Q: What is the target?

A: A helix-turn-helix domain-containing protein from Microbacteriaceae.

Q: I have its sequence: MERYCLRMNTQTVRQMVASAVTFELGRADRSKRWLSEKTGIPYSTLDRRLKGQKDFTFTDLANIANVLGVSPSVFTPSVFARTETAA

And the starting minibinder: MSLRESFDDFLAELRRDGARLAEENRGRGSRDEIARLIGRVFDREEAAFLRRNPGNPRAERLVRRFRSSPYARQMRAYFLEAARAR

Computed backbone of the complex, before any changes:
Amino acid sequence: MERYCLRMNTQTVRQMVASAVTFELGRADRSKRWLSEKTGIPYSTLDRRLKGQKDFTFTDLANIANVLGVSPSVFTPSVFARTETAA
Amino acid sequence: MSLRESFDDFLAELRRDGARLAEENRGRGSRDEIARLIGRVFDREEAAFLRRNPGNPRAERLVRRFRSSPYARQMRAYFLEAARAR
Repeated sequence: MERYCLRMNTQTVRQMVASAVTFELGRADRSKRWLSEKTGIPYSTLDRRLKGQKDFTFTDLANIANVLGVSPSVFTPSVFARTETAA
Repeated sequence: MSLRESFDDFLAELRRDGARLAEENRGRGSRDEIARLIGRVFDREEAAFLRRNPGNPRAERLVRRFRSSPYARQMRAYFLEAARAR
């Protein structure tokens, strides 16, 4: 299985992840400030990532999932899962 | 099953079915055909969720909020782009 990162728009993946985190935060009825405090991610950093201006790190997504009580797979794009299987 | 758990299952099923659809149609089919198939997956999973929560106004509001959300829009775009990746 070949890697096709160049075929997938990086911004599309970034926006999908950011929108997923935003949606789950709203479902939990929690603020961005609350999330910043619970995860230890500085507020300005978190804000930029939720706007899709910077990528979340894998560690950030794991921490966010743990704090929100959701599976980390909620934030993992299916393309990444397929790539891992092929590796 | 709580409403939260039921909706979590809906999102998981939607993600899995959308990803499977994108993989099955990779490099094939027209953009419009793939977009229609994605729409059917969304419609089917939303209907199943509402059937599991009959007459529940909170479930109806949650689906409506999801359908209009940037998350639902980005998820559809993601599956369409994944299916067209060649």

Where is the site?

A: Along the target helix from Thr12 to Arg27, with nearby stretches around Met8 and Pro77. All structures and binding effects here are computed, not measured.

Q: Swaps are in the binder, each candidate building on the incumbent, the best design so far. Binder Phe66 packs on target Phe23, while Glu81 hydrogen-bonds to target Asn9 and Thr12. Do F66Q and E81Q weaken binding?

A: Yes, greatly, in prediction. No reliable pose emerges. Losing either the aromatic contact or the charge could be responsible.

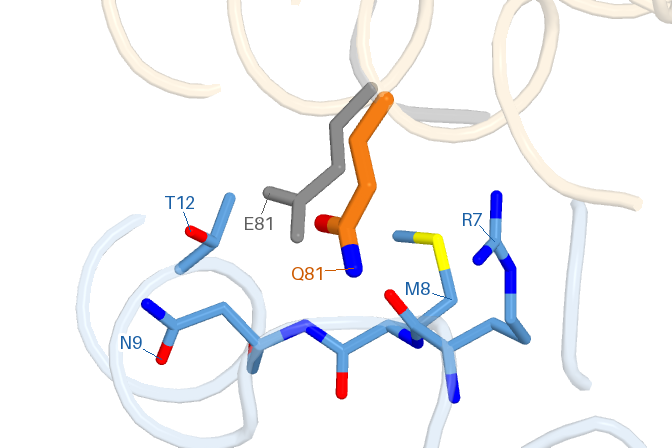
E81Q overlaid on the earlier pose, with the old side chain gray, the new orange, and target residues including Asn9 and Thr12 blue. Throughout, dashed lines are the polar contacts of just the one model drawn; the text goes by what most predictions agree on, which may be fewer bonds.

Q: Binder Arg4 bonds to target Leu68's backbone, Arg15 meets Val74, Gln74 lies against Gln15, Met16 and Ser19, and Tyr78 contacts Met8, Val13, Met16 and Val79's backbone. Which way do R4K, R15Q, Q74D and Y78F push binding?

A: Upward, as predicted, giving a new incumbent. Lys4 bonds to target Gly69's backbone, Gln15 meets Pro77, and Asp74 hydrogen-bonds to Ser19. Phe78 adds target Thr12, Pro77 and Phe80. That largely greasy pocket may prefer a ring without a hydroxyl, but no swap is isolated.

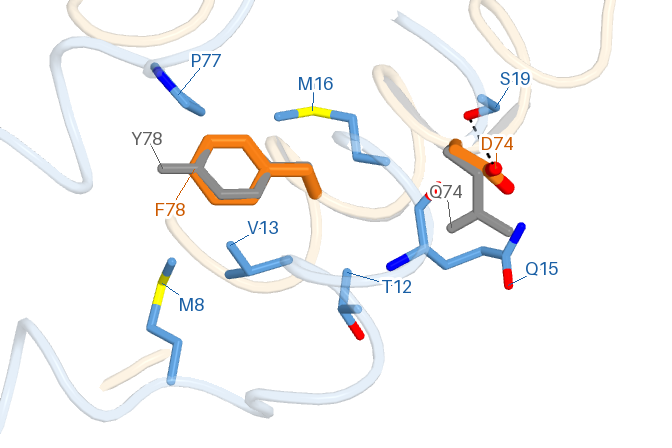
Y78F and Q74D near target Met8, Met16, Ser19 and Pro77.

Q: Binder Asp8 forms a salt bridge with target Arg27, Arg26 has no steady partner, Pro70 grazes Ser19, and Glu81 bonds to Asn9 and Thr12. Do D8S, R26D, P70I and E81M make a better binder?

A: No, a far poorer one is predicted. Ser8 hydrogen-bonds to target Arg27, Ile70 rests on Ser19, and Met81 packs without hydrogen bonds. Removing both acids may cost more than the packing repays.

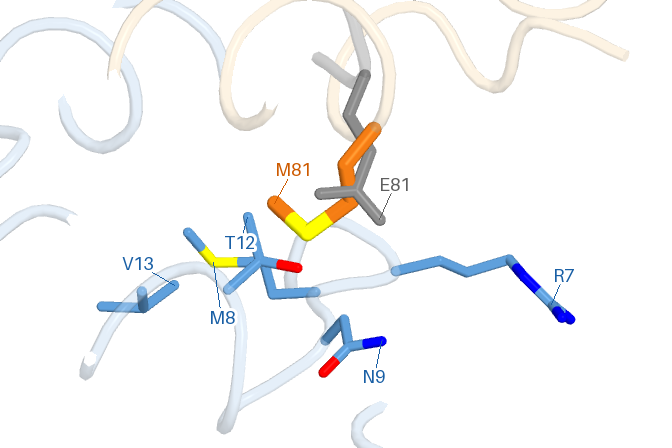
E81M beside target Met8, Asn9 and Thr12.

Q: Could D8S and E81L, replacing just those two acids, tighten the hold?

A: No, the modelled hold is much looser. Ser8 only skims target Arg27, and Leu81 packs on Met8 and Thr12 but cannot hydrogen-bond through its side chain. At least one acid seems important.

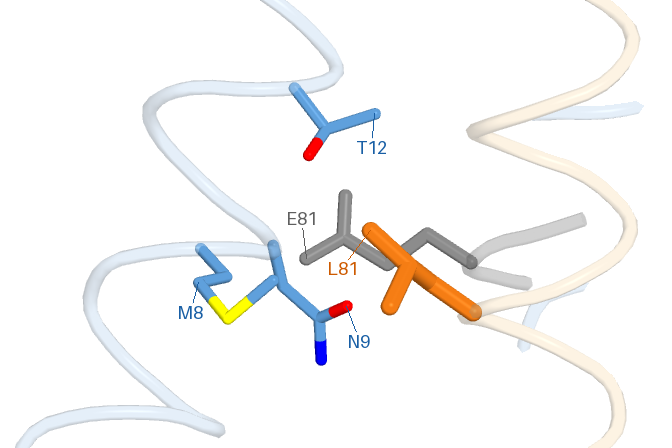
E81L beside target Met8, Asn9 and Thr12.

Q: Binder Phe7 contacts target Phe23 and Arg27, Leu62 contacts Arg27, and Ala12 and Ala85 are free. Do F7I, A12S, L62F and A85V improve or spoil binding?

A: They are predicted to spoil it badly. Ile7 keeps only target Arg27, Phe62 shifts to Phe23, Ser12 brushes Ser73, and Val85 reaches Leu6. The rearranged packing around Phe23 may fit poorly.

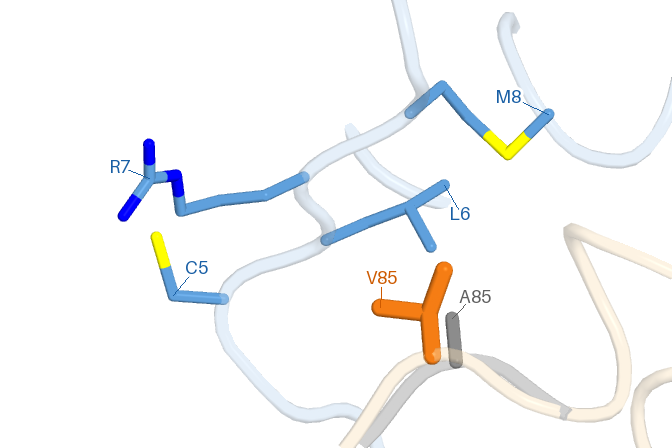
A85V near target Leu6 and Arg7.

Q: Binder Pro70 grazes target Ser19, and Phe79 has no steady partner. Do P70D and F79Y do anything?

A: Yes, they strengthen predicted binding, and this becomes the incumbent. Asp70 still grazes target Ser19, while Tyr79 brushes Met16 and Ser78. Such light contacts do not explain the gain.

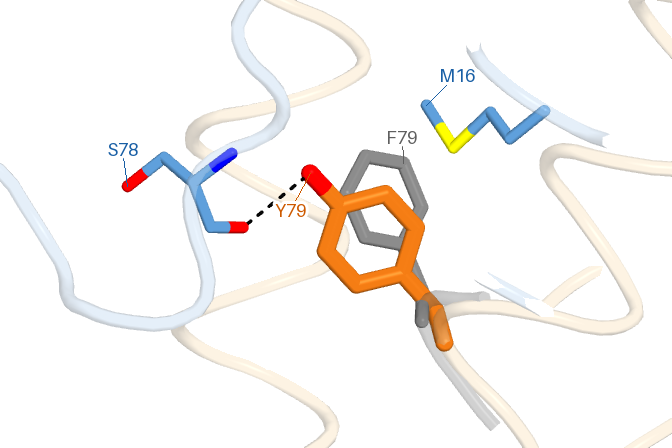
F79Y near target Met16 and Ser78.

Q: Binder Tyr71 covers target Met16, Ser19, Ala20 and Phe23, while Ala77 skims Thr12. Do Y71H and A77K weaken binding?

A: Yes, sharply, in the model. His71 loses target Met16, and Lys77 only brushes Thr12 and Gln15. The smaller, more polar ring probably covers this hydrophobic face less well.

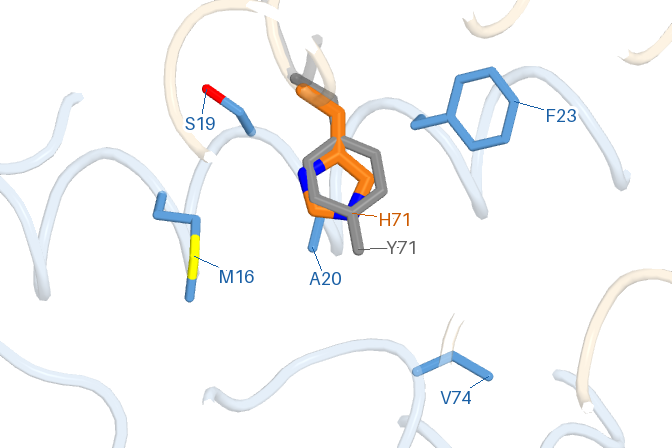
Y71H against target Met16, Ser19, Ala20 and Phe23.

Q: Binder Leu11 grazes target Glu24, and Ala85 rests on Leu6. Where do L11A and A85E push binding?

A: Nowhere much, by prediction, so the incumbent stays. Ala11 loses contact and Glu85 meets target Arg7. Binder Glu81 loses its hydrogen bonds, suggesting that new contacts nearby can offset them.

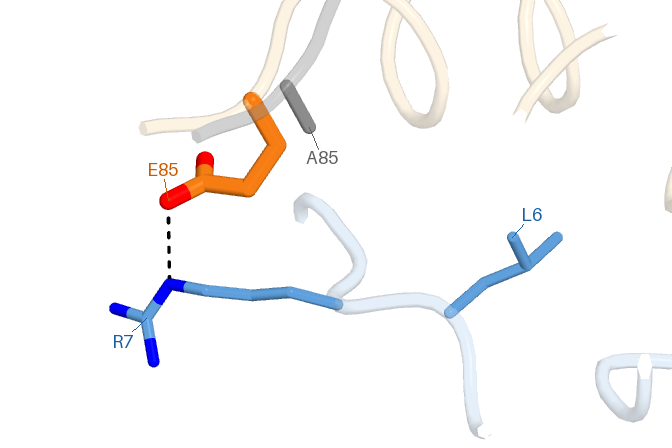
A85E near target Leu6 and Arg7.

Q: Binder Ala82 sits on target Met8, and Tyr71 spans Met16 to Phe23. Is the Y71H, A82Q candidate better?

A: No, it is predicted to be poorer. His71 again misses target Met16, and Gln82 leaves Met8, just brushing Ser78. Both plausibly give up nonpolar packing.

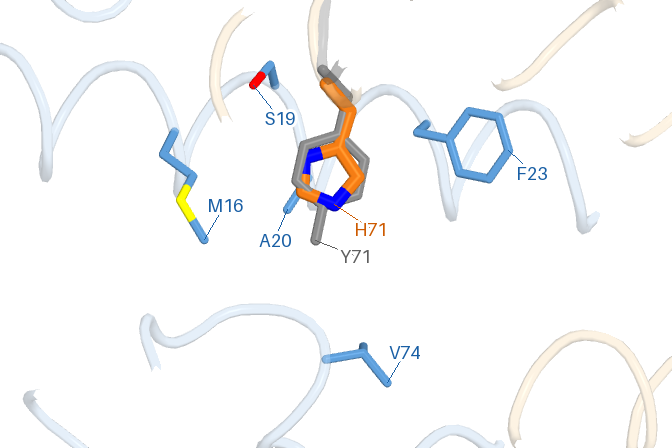
Y71H with target Met16, Ala20 and Phe23.

Q: Binder Phe78 nestles among target Met8, Val13, Met16, Pro77 and Val79. Could F78L, with Y71N replacing the ring over Met16 and Phe23, tighten the hold?

A: No, the computed hold is looser. Asn71 loses target Met16, while Leu78 gains Thr12 but loses Met8 and Val13. Both may be too small.

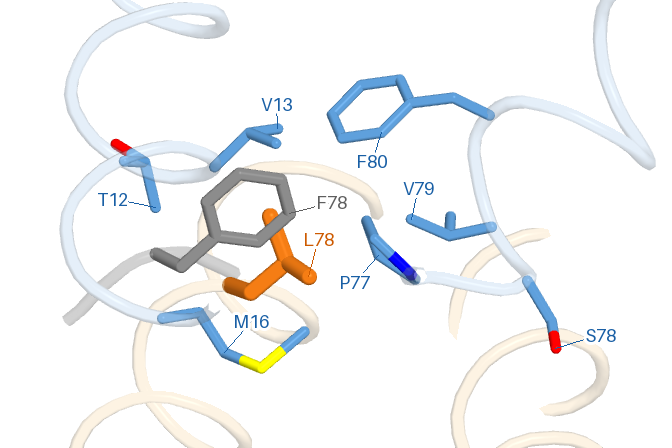
F78L among target Thr12, Met16, Pro77 and Val79.

Q: Binder Ser2 is free, and Ala77 skims target Thr12. Do S2T and A77K help or harm?

A: Neither, in prediction. Thr2 stays free and Lys77 packs on target Thr12, while binder Glu81 lets go of Asn9. This points to Y71H as the main problem in the earlier pairing with A77K.

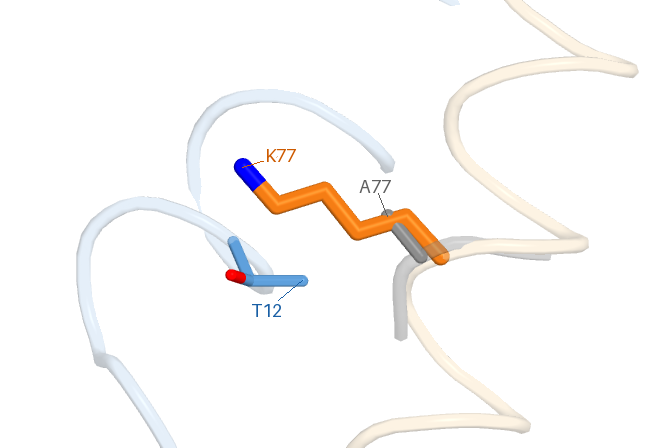
A77K beside target Thr12.

Q: Binder Arg40 has no steady target contact, while Tyr71 covers the Met16 to Phe23 face. Do R40E and Y71H change anything?

A: Yes, predicted binding weakens greatly. Glu40 stays free and His71 again loses target Met16. That recurring loss implicates histidine, though the charge reversal could contribute.

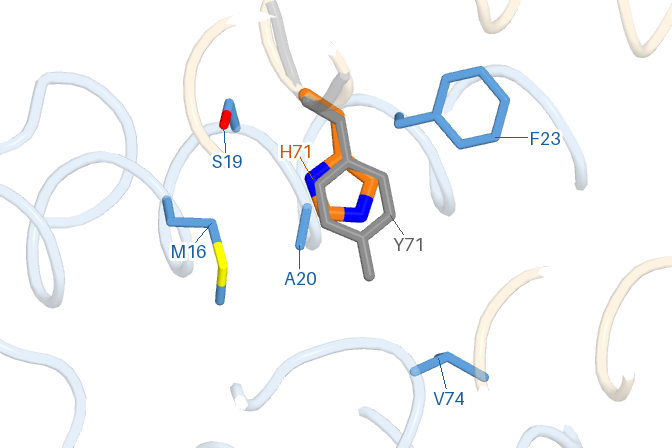
Y71H near target Met16, Ser19 and Phe23.

Q: Binder Arg65 bonds to target Gly26's backbone, Phe78 fills the Met8 pocket, Ala85 meets Leu6, and Arg86 grazes Cys5. Do R65F, F78P, A85V and R86E weaken binding?

A: Yes, the prediction is far weaker, with no dependable pose. Proline may both empty the pocket and disrupt the binder's fourth helix, and phenylalanine cannot supply arginine's hydrogen bond.

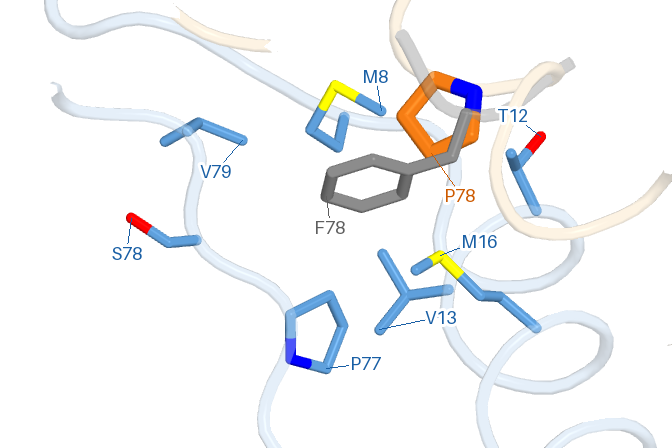
F78P overlaid on the earlier pose, near target Met8, Val13 and Met16.

Q: Binder Phe78 occupies that pocket, and Tyr79 brushes target Met16 and Ser78. Which way do F78N and Y79H move binding?

A: Steeply downward, as modelled. Asn78 hydrogen-bonds to target Ser78 and packs only on Thr12 and Met16, while His79 just skims Ser78. A polar bond seems a poor substitute for a buried ring.

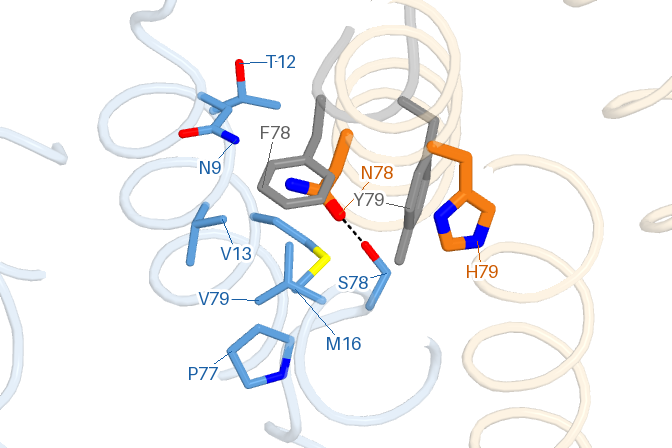
F78N and Y79H near target Thr12, Met16 and Ser78.

Q: Binder Asn56 is free, and Ala77 skims target Thr12. Do N56D and A77K beat the incumbent?

A: No, they are predicted to be on par. Asp56 stays free and Lys77 only grazes target Thr12, so both positions appear tolerant.

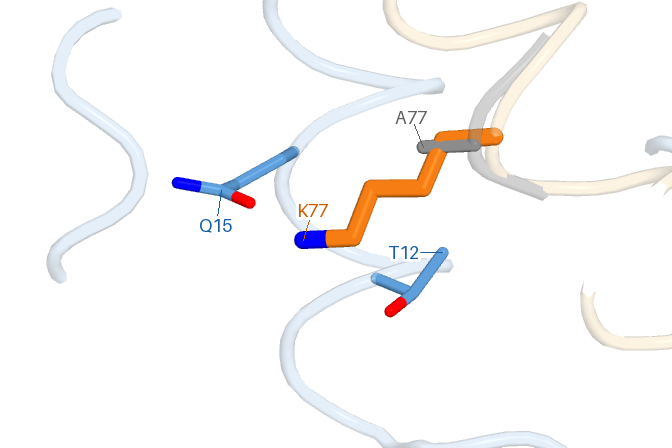
A77K near target Thr12 and Gln15.

Q: Binder Glu23 is free, Arg65 bonds to target Gly26, Phe66 meets Phe23, and Ala82 meets Met8. Could E23S, R65M, F66D and A82L tighten the hold?

A: No, the expected hold is far looser, and no credible pose forms. As with F66Q, a polar group replacing the ring against target Phe23 is one suspect among several.

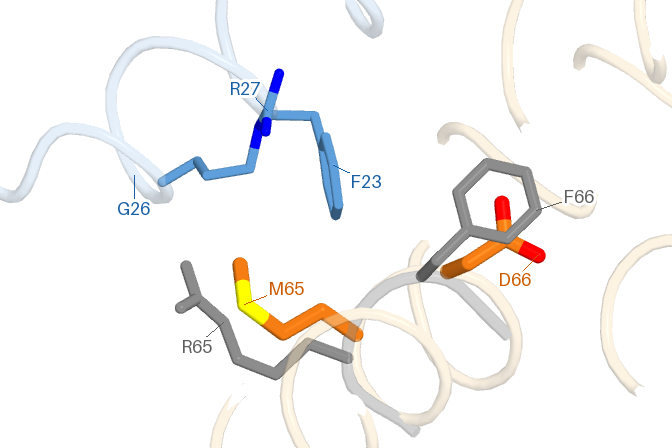
R65M and F66D overlaid on the earlier pose, near target Phe23, Gly26 and Arg27.

Q: Binder Phe78 reaches from target Met8 to Pro77, and Ala85 rests on Leu6. Do F78Q and A85V improve or spoil binding?

A: They spoil predicted binding severely. Gln78 keeps only target Met8 and Val79, Val85 has no steady partner, and binder Glu81 loses its hydrogen bonds. An underfilled pocket may unsettle this whole end.

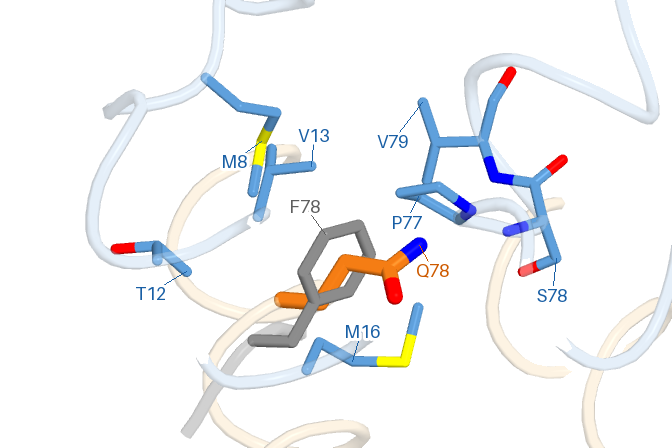
F78Q among target Met8, Met16 and Val79.

Q: Binder Phe7 contacts target Phe23 and Arg27, and Ala85 contacts Leu6. Do F7I and A85L have any effect?

A: Not really; the prediction is neutral. Ile7 loses target Phe23, while Leu85 finds Tyr4 and Met8. Either the ring is dispensable or the leucine compensates.

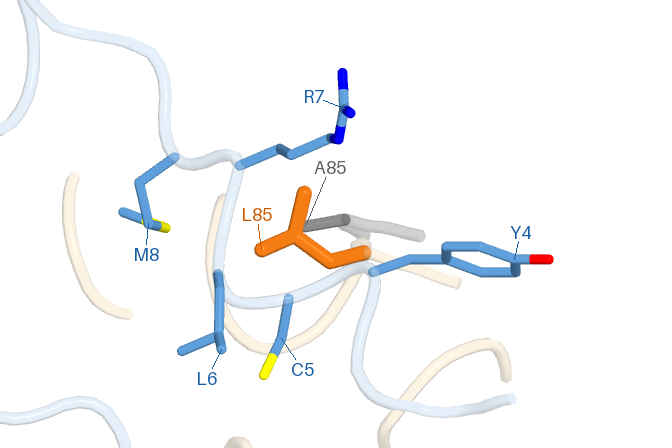
A85L near target Tyr4 and Met8.

Q: Binder Phe7 and Tyr71 touch target Phe23, Leu62 touches Arg27, and Phe78 fills the pocket. Do F7G, L62F, Y71E and F78Y weaken binding?

A: Yes, drastically, in prediction, leaving no trustworthy pose. Stripping two rings from target Phe23 seems a likelier cause than Tyr78, which the starting design accommodates.

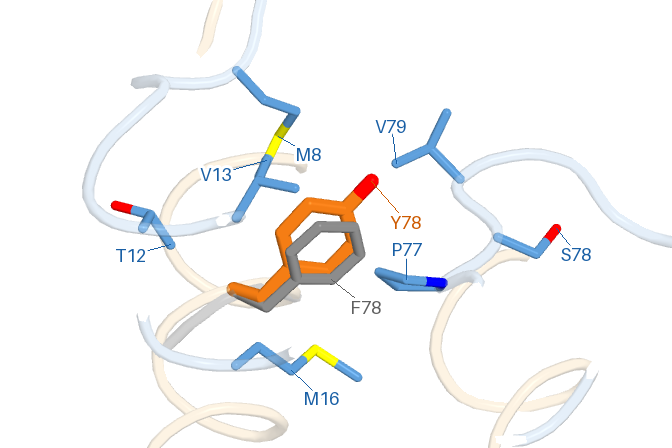
F78Y overlaid on the earlier pose, near target Met8, Val13 and Met16.

Q: Which design is best overall?

A: The one carrying R4K, R15Q, P70D, Q74D, Y78F and F79Y. It is predicted to bind better than the start, with a confidently modelled interface.

Its sequence: MSLKESFDDFLAELQRDGARLAEENRGRGSRDEIARLIGRVFDREEAAFLRRNPGNPRAERLVRRFRSSDYARDMRAFYLEAARAR

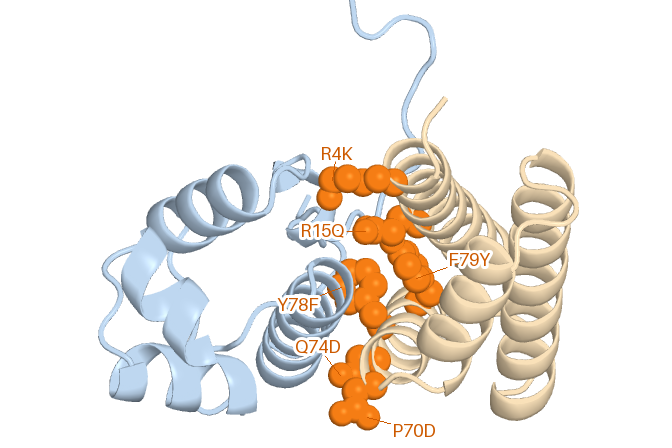
The final complex, target pale blue and binder pale orange, with side chains changed from the start as orange spheres.

Q: What does this target want from a binder?

A: The predictions favor aromatic side chains on its hydrophobic patches: binder Phe78 among target Met8, Val13, Met16, Pro77 and Val79, Tyr71 across Met16 to Phe23, and Phe66 against Phe23. Around them, they favor binder Asp8 paired with target Arg27, Asp74 bonded to Ser19, Glu81 to Asn9 and Thr12, and Arg65 to Gly26's backbone. Binder positions 77 and 85 allow some variety.

They disfavor smaller or more polar replacements at binder positions 66, 71 and 78, and losing Asp8 and Glu81 together. Because every candidate combines swaps, these individual roles remain inferences.